The starting design is an antibody Fv lying across a largely helical face of its target, a PadR family transcriptional regulator from an unclassified Phenylobacterium. Nothing here was made or assayed: all structures and outcomes are computed predictions.

Target sequence: MPEAIEIQLKKGALELCVLALLSHQDSYAYEIASRLADAIGMGEGTIYPLMRRLQGDGLVETYLVESPSGPPRKYYRLSESGRKTFEGQKDAWTSFSGAVDQIVFGGAE

Starting design: VH: EVQLVESGGGLIQPGGSLRLSCVVSGFTISSYSVSWIRQAPGKGLEWVSVILDILGTFYADSVKGRFTISRDSSQNTLYLQMNSLRAEDTAVYYCARNNFGFDAWGQGTLVTVSS VL: DIQMTQSPSPLSASVGDRVTITCQASQDIDSVLNWYQQKPGKAPKLLIHDFDRLEAGVPSRFSGSGSGTDFTFTISSLQPEDIATYYCQQSYEYPLTFGGGTKVEIK

Modelled complex:
Amino acid sequence: MPEAIEIQLKKGALELCVLALLSHQDSYAYEIASRLADAIGMGEGTIYPLMRRLQGDGLVETYLVESPSGPPRKYYRLSESGRKTFEGQKDAWTSFSGAVDQIVFGGAE
Amino acid sequence: EVQLVESGGGLIQPGGSLRLSCVVSGFTISSYSVSWIRQAPGKGLEWVSVILDILGTFYADSVKGRFTISRDSSQNTLYLQMNSLRAEDTAVYYCARNNFGFDAWGQGTLVTVSS
Amino acid sequence: DIQMTQSPSPLSASVGDRVTITCQASQDIDSVLNWYQQKPGKAPKLLIHDFDRLEAGVPSRFSGSGSGTDFTFTISSLQPEDIATYYCQQSYEYPLTFGGGTKVEIK
């Protein structure tokens, strides 16, 4: 059951992590997937479908950027509603994770 | 070192069932997606199935409803349960780790479906 | 499902030739495309991921380019050890799919 618990925790944070990356800088799909694979072990097989879902939900937008090495590359950026969603999710995560940490690790007397 | 080792292949009659195993070492199976990929003799590569932590399972249309992928993370092992086998399922079955492309493959296990 | 169409198949060339293999996706795959080399009796070997990123240890004579639906794999100067079948593969959407393969032979 530890694996199932870890999956639930990752699932709850996955969208927040993608939105957070885009809140700092617009990026393309490979870069987002690469950074999340490095940071939290979330494979590209999950990130690519998530990017399509976030676009369909109106939380991210795309635009093309010319590349000196070839044809244009698709970049993602937060929409206005995506930024609002990110800020709300960030606040909720901060409150929830802080409370959980106090319960799990607090009171070691 | 990263290694994947398939087993469980063999000769089976049409309509039969077979279970393949893929034991991985050098990485934790839950840290990457590991797929089943097959190649019929003299033919090209066909992706078969994957199991993901969050999004669940996916299958090629040619095997959907007949094959079931599963894994046991405590054993670092991936499984493919193949039911209602057909002649066209005859192939070498590989398991392969996806790390921005299938960057590590097993040696393959041969499944032959023939009368 | 996304179909991947490779051409030419097969391909004959001389040592030293520039070899070009094309791969066309049936829809935009956001450049999430990989190239593999397979020699007889062996598992495939990943050469290029994300359309143009060369894997470590792969000789620089191999390269990839393209975008959207049209991708190209190039061997700048064919060597005898490059005789193999080459596959493209998209990782954009499940089911993942491979091209039909291009067998490269020395003439």
């Amino acid at each position: 059951m530890p694996e199932a618990i870890e999956i639930q925790l990752k699932k709850g944070a996955l969208e927040l992590c993608v939105l957070a990356l885009l809140s700092h800088q617009d990026s393309y799909a490979y870069e987002i997937a690469s950074r999340l694979a490095d940071a939290i072990g979330m494979g590209e097989g999950t990130i690519y479908p998530l990017m399509r879902r976030l676009q369909g939900d109106g939380l991210v937008e795309t635009y093309l950027v010319e590349s000196p090495s070839g044809p244009p590359r698709k970049y993602y950026r937060l929409s206005e509603s995506g930024r609002k969603t990110f800020e709300g999710q960030k606040d909720a995560w901060t409150s929830f994770s802080g409370a959980v940490d106090q319960i799990v690790f607090g009171g070691a007397e | 070192e990263v290694q994947l080792v398939e087993s469980g292949g063999g000769l089976i009659q049409p309509g039969g069932s077979l279970r393949l195993s893929c034991v991985v070492s050098g990485f934790t199976i839950s840290s990457y997606s590991v797929s089943w990929i097959r190649q019929a003799p003299g033919k090209g590569l066909e992706w078969v199935s994957v199991i993901l932590d969050i999004l669940g399972t996916f299958y090629a249309d040619s095997v959907k409803g007949r094959f079931t992928i599963s894994r046991d993370s405590s054993q670092n092992t991936l499984y493919l349960q193949m039911n209602s086998l057909r002649a066209e399922d005859t192939a070498v079955y590989y398991c392969a780790r996806n790390n921005f492309g299938f960057d590590a493959w097993g040696q393959g296990t041969l499944v032959t479906v023939s009368s | 499902d996304i179909q991947m169409t490779q051409s030419p198949s097969p391909l004959s060339a001389s040592v030293g030739d520039r070899v070009t293999i094309t791969c066309q996706a049936s829809q935009d795959i956001d450049s999430v495309l990989n190239w593999y080399q397979q020699k007889p009796g062996k598992a495939p070997k990943l050469l290029i991921h994300d359309f143009d990123r060369l894997e470590a240890g792969v000789p620089s004579r191999f390269s990839g380019s393209g975008s959207g639906t049209d991708f190209t794999f190039t061997i700048s100067s064919l060597q005898p050890e490059d005789i193999a079948t080459y596959y493209c593969q998209q990782s954009y959407e499940y089911p993942l799919t491979f091209g039909g393969g291009t067998k490269v032979e020395i003439k």

Numbering is sequential along each chain; binder residues are marked VH or VL, and all others belong to the target. CDR-H2 rests against the helix bearing Ile7, Lys10 and Lys11, while CDR-H3 places VH Phe100 between Tyr30 and Glu44. VL covers Tyr30, Tyr48 and Arg52 and reaches a strand at Lys74 and Tyr76.

The first step combines VH isoleucine 54 to alanine with VL histidine 49 to isoleucine. The CDR-H2 isoleucine packs against Lys10, Lys11, Leu14 and Met42, and the framework histidine against Tyr30. The modelled interface deteriorates. The variant cannot be placed reliably, so its contacts are unknown. Alanine would leave much of the isoleucine's space empty, but either replacement could be responsible.

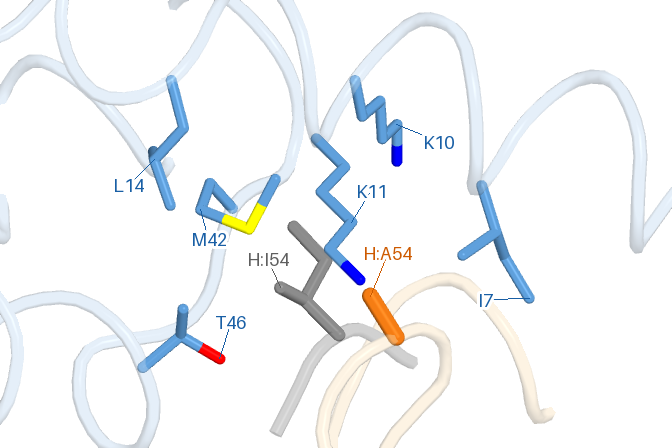
VH isoleucine 54 to alanine, overlaid on the earlier pose near Lys10, Lys11, Leu14 and Met42, with the old side chain gray, the new orange and target residues blue. These views use one predicted model apiece and draw its polar contacts as dashes; the text follows the consensus of the predictions, so the two can differ.

Again from the starting design, VH aspartate 53, which leans on Ile7 from CDR-H2, goes to asparagine. This too makes the modelled interface deteriorate, and no dependable pose emerges. Asparagine keeps the shape and removes the charge, but there are no contacts to explain the result.

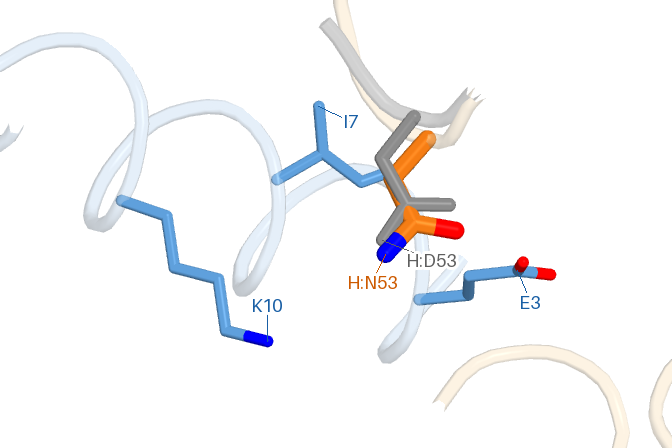
VH aspartate 53 to asparagine, overlaid on the earlier pose near Glu3, Ile7 and Lys10.

Next comes VH glycine 56 to aspartate, at a CDR-H2 position with no consistent target contact. The modelled interface improves greatly, and this becomes the best design so far. The new carboxylate forms a salt bridge with Lys11, and the loop resettles. VH Leu52 meets Gly45, VH Asp53 trades Ile7 for a hydrogen bond to the Gly43 backbone, and the VH Ile54 backbone bonds to Lys11, although VH Ile54 leaves Met42 and VH Leu55 leaves Thr46. Pairing with the lysine probably anchors the loop.

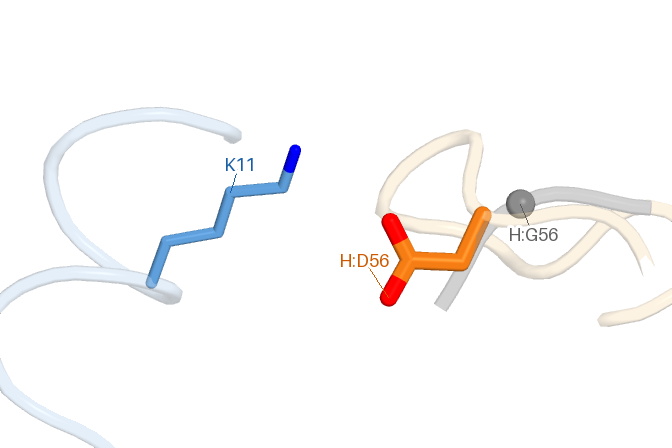
VH glycine 56 to aspartate, beside Lys11.

VH aspartate 53 to asparagine is tried again in this setting, where the aspartate pairs with Lys10 and bonds to the Gly43 backbone. The modelled interface deteriorates. Asparagine bonds to the Gly41 backbone instead, and across the interface VL Asp50 exchanges its salt bridge with Arg73 for a hydrogen bond to Tyr48. The amide seems to give up the lysine without offering enough in return.

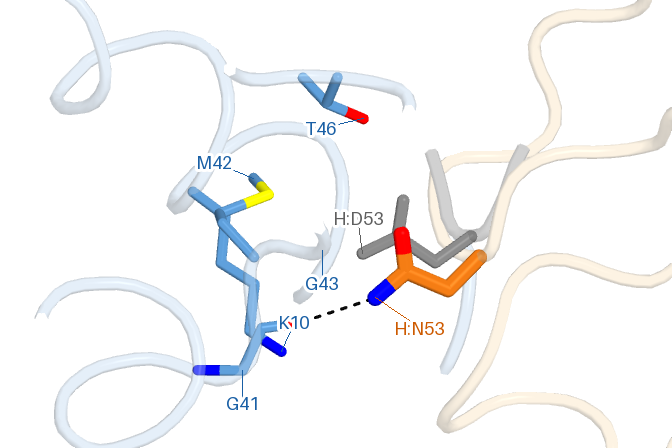
VH aspartate 53 to asparagine, among Lys10, Gly41 and Gly43.

In CDR-H1, VH serine 31, which only grazes Gly41, changes to threonine. The modelled interface is essentially unchanged, and the replacement is not kept. Threonine makes no lasting contact, so its extra methyl group apparently has nothing to pack against.

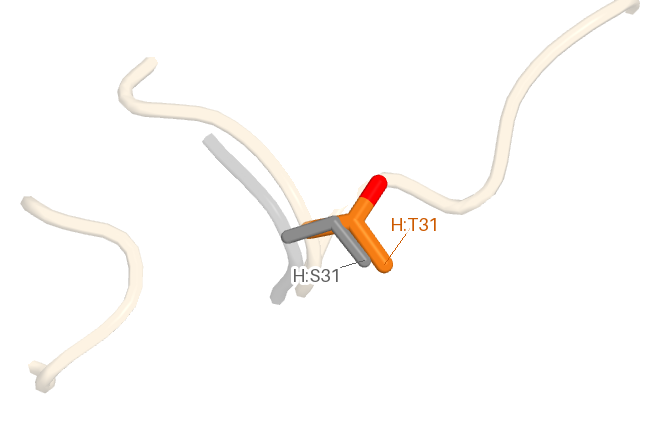
VH serine 31 to threonine, with no target residue near enough to draw.

The next step pairs VH asparagine 99 to tyrosine with VH phenylalanine 100 to histidine, both in CDR-H3. The asparagine brushes Glu44; the phenylalanine packs against Tyr30, Ala33, Ser34, Ala37 and Glu44, bonding to the last through its backbone. Here the modelled interface deteriorates sharply. Tyrosine still only skims Glu44. Histidine adds a hydrogen bond to Glu44 but loses Ala33, Ser34 and Ala37. A smaller, polar ring probably suits this patch poorly, though the tyrosine may contribute.

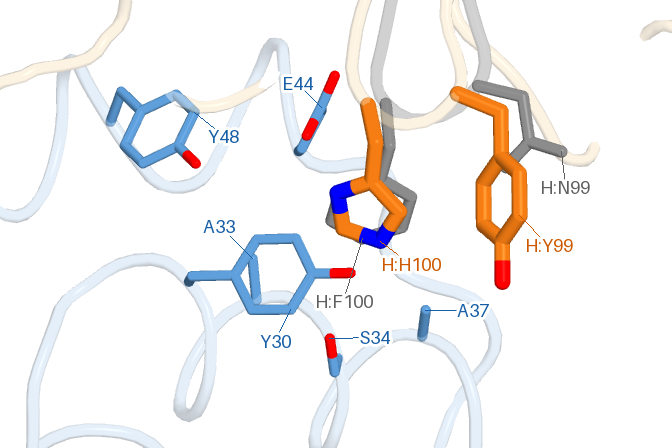
VH asparagine 99 to tyrosine and phenylalanine 100 to histidine, near Tyr30, Ala33, Ser34, Ala37 and Glu44.

VH serine 33 to aspartate then comes with VH asparagine 98 to serine. The CDR-H1 serine has no regular partner, and the CDR-H3 asparagine lies at the fringe of Glu44. The modelled interface improves, and both replacements enter the best design so far. VH Asp33 packs on Gly43 and bonds to the Gly45 backbone, VH Ser98 remains peripheral, and the VH Ile54 backbone lets go of Lys11. Glycines leave their backbone accessible to a short polar side chain, which may explain the gain, but neither replacement is tested alone.

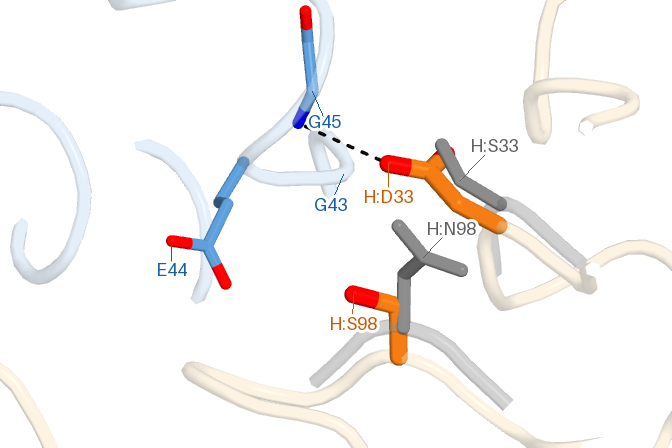
VH serine 33 to aspartate and asparagine 98 to serine, beside Gly43, Glu44 and Gly45.

In VL, isoleucine 29 to valine, aspartate 50 to asparagine and tyrosine 92 to tryptophan arrive together. The CDR-L1 isoleucine makes no steady contact, the CDR-L2 aspartate touches Tyr30 and pairs with Arg73, and the CDR-L3 tyrosine rests on Arg52. Together they improve the modelled interface, and all are carried into the best design so far. Valine stays clear of the target, and asparagine keeps Tyr30 but drops the salt bridge. Tryptophan spreads over Ala29, Tyr48 and Arg52, with a backbone hydrogen bond to the arginine. Its broader ring is a plausible source of the gain, though the credit cannot be separated.

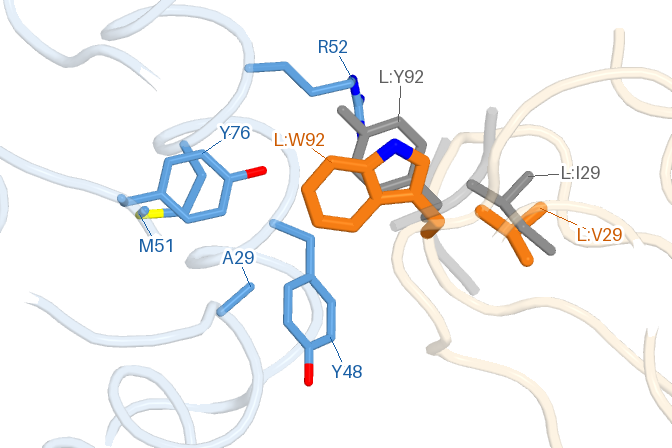
VL tyrosine 92 to tryptophan and isoleucine 29 to valine, with Ala29, Tyr48 and Arg52.

Back in CDR-H3, the replacement is VH glycine 101 to glutamate, where the backbone hydrogen-bonds to Glu44. A large deterioration of the modelled interface follows. The backbone bond survives, but the new carboxylate sits close to that of Glu44, and repulsion is the likely cost.

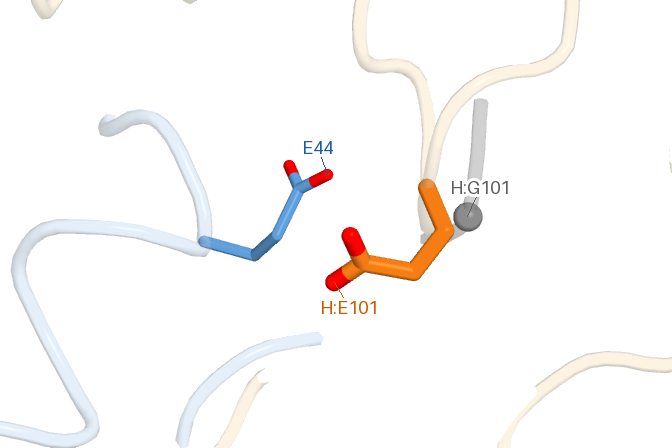
VH glycine 101 to glutamate, next to Glu44.

Another step joins VH aspartate 56 to methionine, VL tryptophan 92 to arginine and VL tyrosine 94 to tryptophan. The aspartate holds Lys11, the tryptophan covers Ala29, Tyr48 and Arg52, and the CDR-L3 tyrosine touches Pro49 and bonds to the Gly45 backbone. The modelled interface deteriorates markedly. Methionine finds no partner, and arginine, despite bonding to the Tyr48 backbone, brings positive charge up to Arg52. VL Trp94 keeps the Gly45 bond but leaves Pro49. The lost salt bridge and the charge repulsion probably both count.

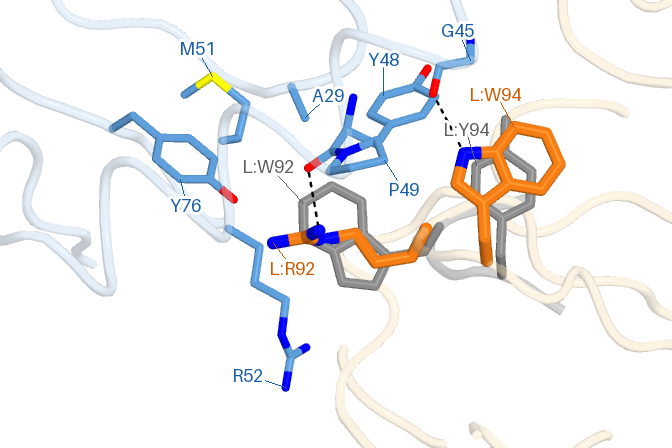
VL tryptophan 92 to arginine and tyrosine 94 to tryptophan, around Gly45, Tyr48, Pro49 and Arg52.

VH aspartate 53 to leucine is combined with VL arginine 53 to glycine. The aspartate engages Lys10 and Gly43; the CDR-L2 arginine lies on Tyr30, near the like charge of Arg73. The modelled interface holds about level, and neither is retained. Leucine packs against Met42, while glycine loses contact with the target. Nonpolar packing may stand in for the salt bridge, or relief of repulsion in VL may offset a loss in VH.

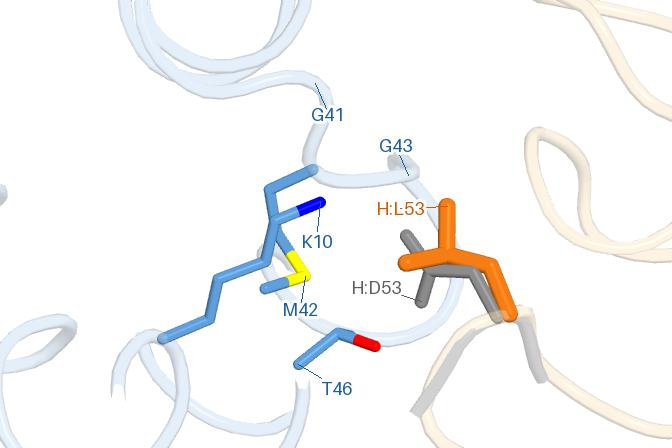
VH aspartate 53 to leucine, near Lys10, Met42 and Gly43.

Then come VH isoleucine 54 to phenylalanine, VH phenylalanine 100 to lysine and VL valine 32 to phenylalanine. The isoleucine now sits among Ile7, Lys11, Met42 and Thr46, VH Phe100 spans its patch between Tyr30 and Glu44, and the CDR-L1 valine touches Tyr48. The result is a much deteriorated modelled interface. VH Phe54 additionally reaches Lys10 and Leu14, and VL Phe32 reaches Ala29 and Tyr30, while VL Trp92 loses Ala29. Lysine packs only on Tyr30 and forms no salt bridge with Glu44. Vacating that patch may outweigh the added contacts, although the new rings could also crowd their neighbours.

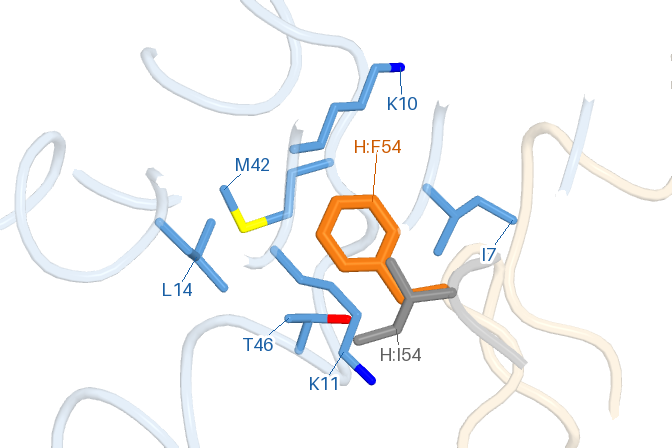
VH isoleucine 54 to phenylalanine, among Ile7, Lys10, Lys11, Leu14, Met42 and Thr46.

VH isoleucine 54 to phenylalanine returns alongside VH aspartate 53 to glutamate, altering both the packing from Ile7 to Thr46 and the links to Lys10 and Gly43. With this pair the modelled interface deteriorates. Glutamate keeps the salt bridge but misses Gly43, and phenylalanine adds Lys10. VH Leu52 loses Thr46, and VH Phe100 its backbone bond to Glu44, suggesting that the larger side chains together disturb the fit.

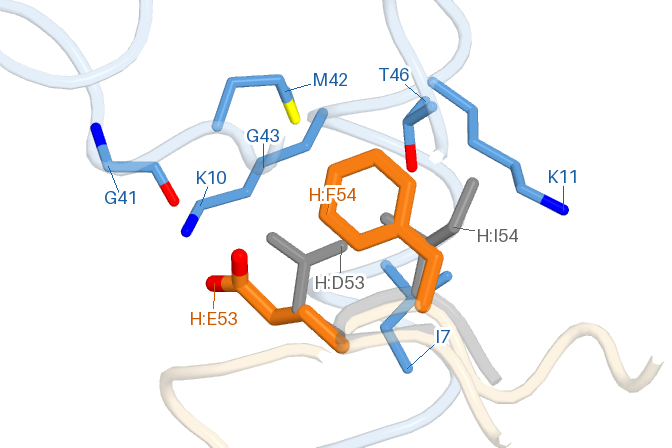
VH aspartate 53 to glutamate and isoleucine 54 to phenylalanine, near Ile7, Lys10, Gly43 and Thr46.

The following step makes three VH replacements: isoleucine 54 to leucine, asparagine 99 to aspartate and phenylalanine 100 to leucine. These alter, respectively, the packing around Ile7 and Met42, a glancing contact with Glu44 and the ring against Ala33, Ser34 and Ala37. The modelled interface deteriorates. VH Leu54 trades Met42 for Lys10 and a backbone bond to Lys11, and VH Asp99 has no stable contact. VH Leu100 retains only packing on Tyr30 and Glu44, hinting that hydrophobicity without the ring's reach is insufficient, though the other changes may share the cost.

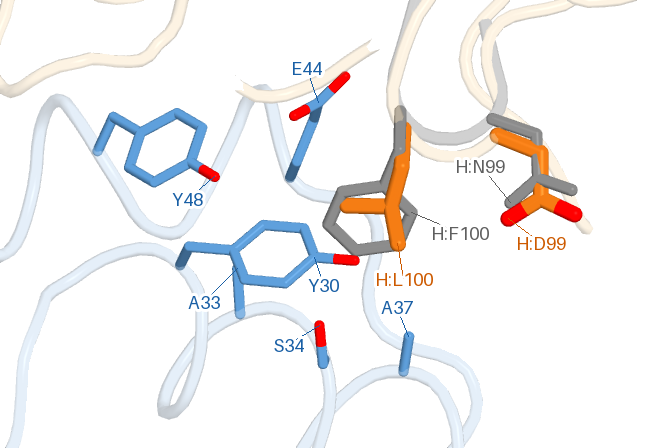
VH phenylalanine 100 to leucine and asparagine 99 to aspartate, near Tyr30, Ala33, Ala37 and Glu44.

VH phenylalanine 100 to valine is paired with VL asparagine 50 to aspartate. Both old residues touch Tyr30, the phenylalanine also covering Ala33, Ser34, Ala37 and Glu44. This time the modelled interface deteriorates severely. Aspartate restores the Arg73 salt bridge, but valine reaches only Tyr30. Since earlier best designs carried that aspartate, the short valine is the likelier cause.

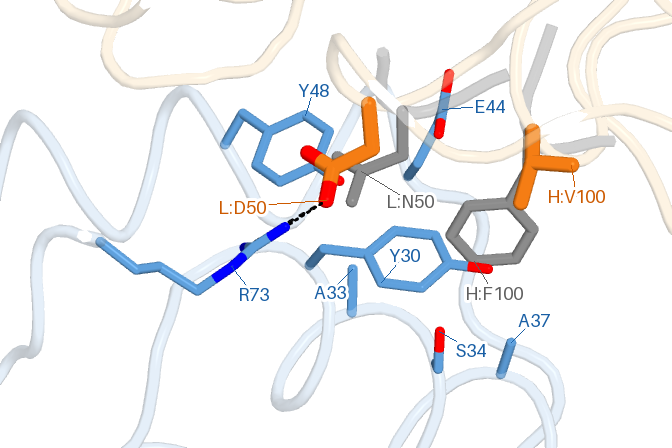
VH phenylalanine 100 to valine and VL asparagine 50 to aspartate, with Tyr30, Glu44 and Arg73.

VH aspartate 53, still the partner of Lys10 and the Gly43 backbone, is changed to histidine. The modelled interface barely shifts, and the aspartate stays. Histidine hydrogen-bonds to Lys10 and packs on Ile7 and Met42; elsewhere, VH Ser30 gains a bond to Glu3 and VH Phe100 loses its bond to Glu44. As with leucine, and unlike asparagine, nonpolar contact may compensate for the missing charge.

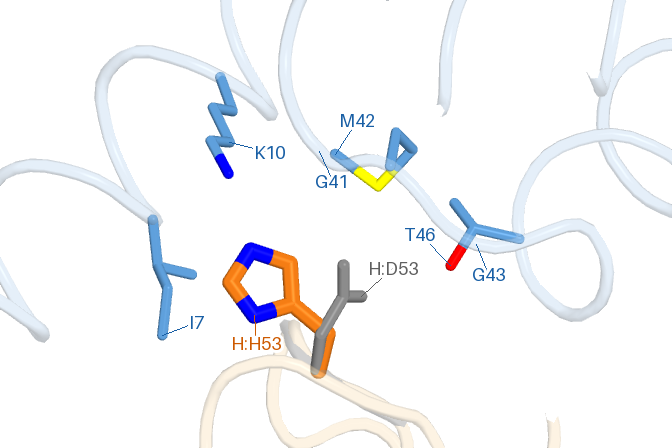
VH aspartate 53 to histidine, near Ile7, Lys10 and Met42.

The best design overall is the one from the eighth step, with VH Asp33, Asp56 and Ser98 and VL Val29, Asn50 and Trp92. Its pose is confidently predicted, and its modelled interface is greatly improved over the start.

Final design: VH: EVQLVESGGGLIQPGGSLRLSCVVSGFTISSYDVSWIRQAPGKGLEWVSVILDILDTFYADSVKGRFTISRDSSQNTLYLQMNSLRAEDTAVYYCARSNFGFDAWGQGTLVTVSS VL: DIQMTQSPSPLSASVGDRVTITCQASQDVDSVLNWYQQKPGKAPKLLIHNFDRLEAGVPSRFSGSGSGTDFTFTISSLQPEDIATYYCQQSWEYPLTFGGGTKVEIK

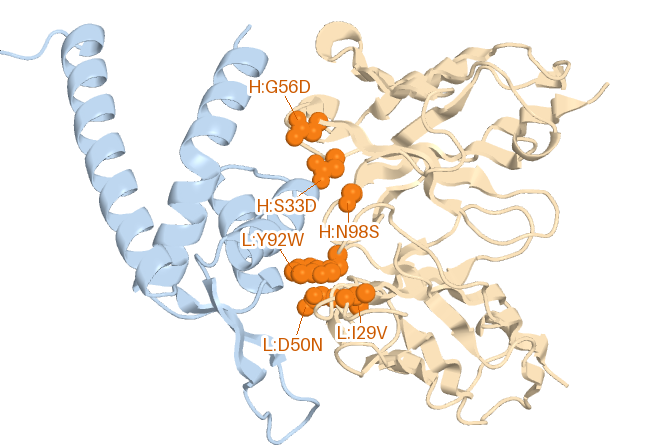
The final complex, target pale blue and binder pale orange, with side chains that differ from the start as orange spheres.

For this target, the predictions favor an acid at VH 56 facing Lys11, the only gain traced to a single replacement. They favor phenylalanine at VH 100, spanning Tyr30, Ala33, Ser34, Ala37 and Glu44: every variant with histidine, lysine, leucine or valine there fares worse, although each carries other changes. With the same caveat, they favor isoleucine at VH 54 among Ile7, Met42 and Thr46, aspartate at VH 33 against the Gly45 backbone, and tryptophan at VL 92 over Ala29, Tyr48 and Arg52.

VH 53 is more permissive, taking aspartate to pair with Lys10 or histidine, and perhaps leucine, to pack on Met42. The predictions argue against asparagine there, against replacing VH Gly101 with an acid beside Glu44, and probably against a positive charge at VL 92 beside Arg52.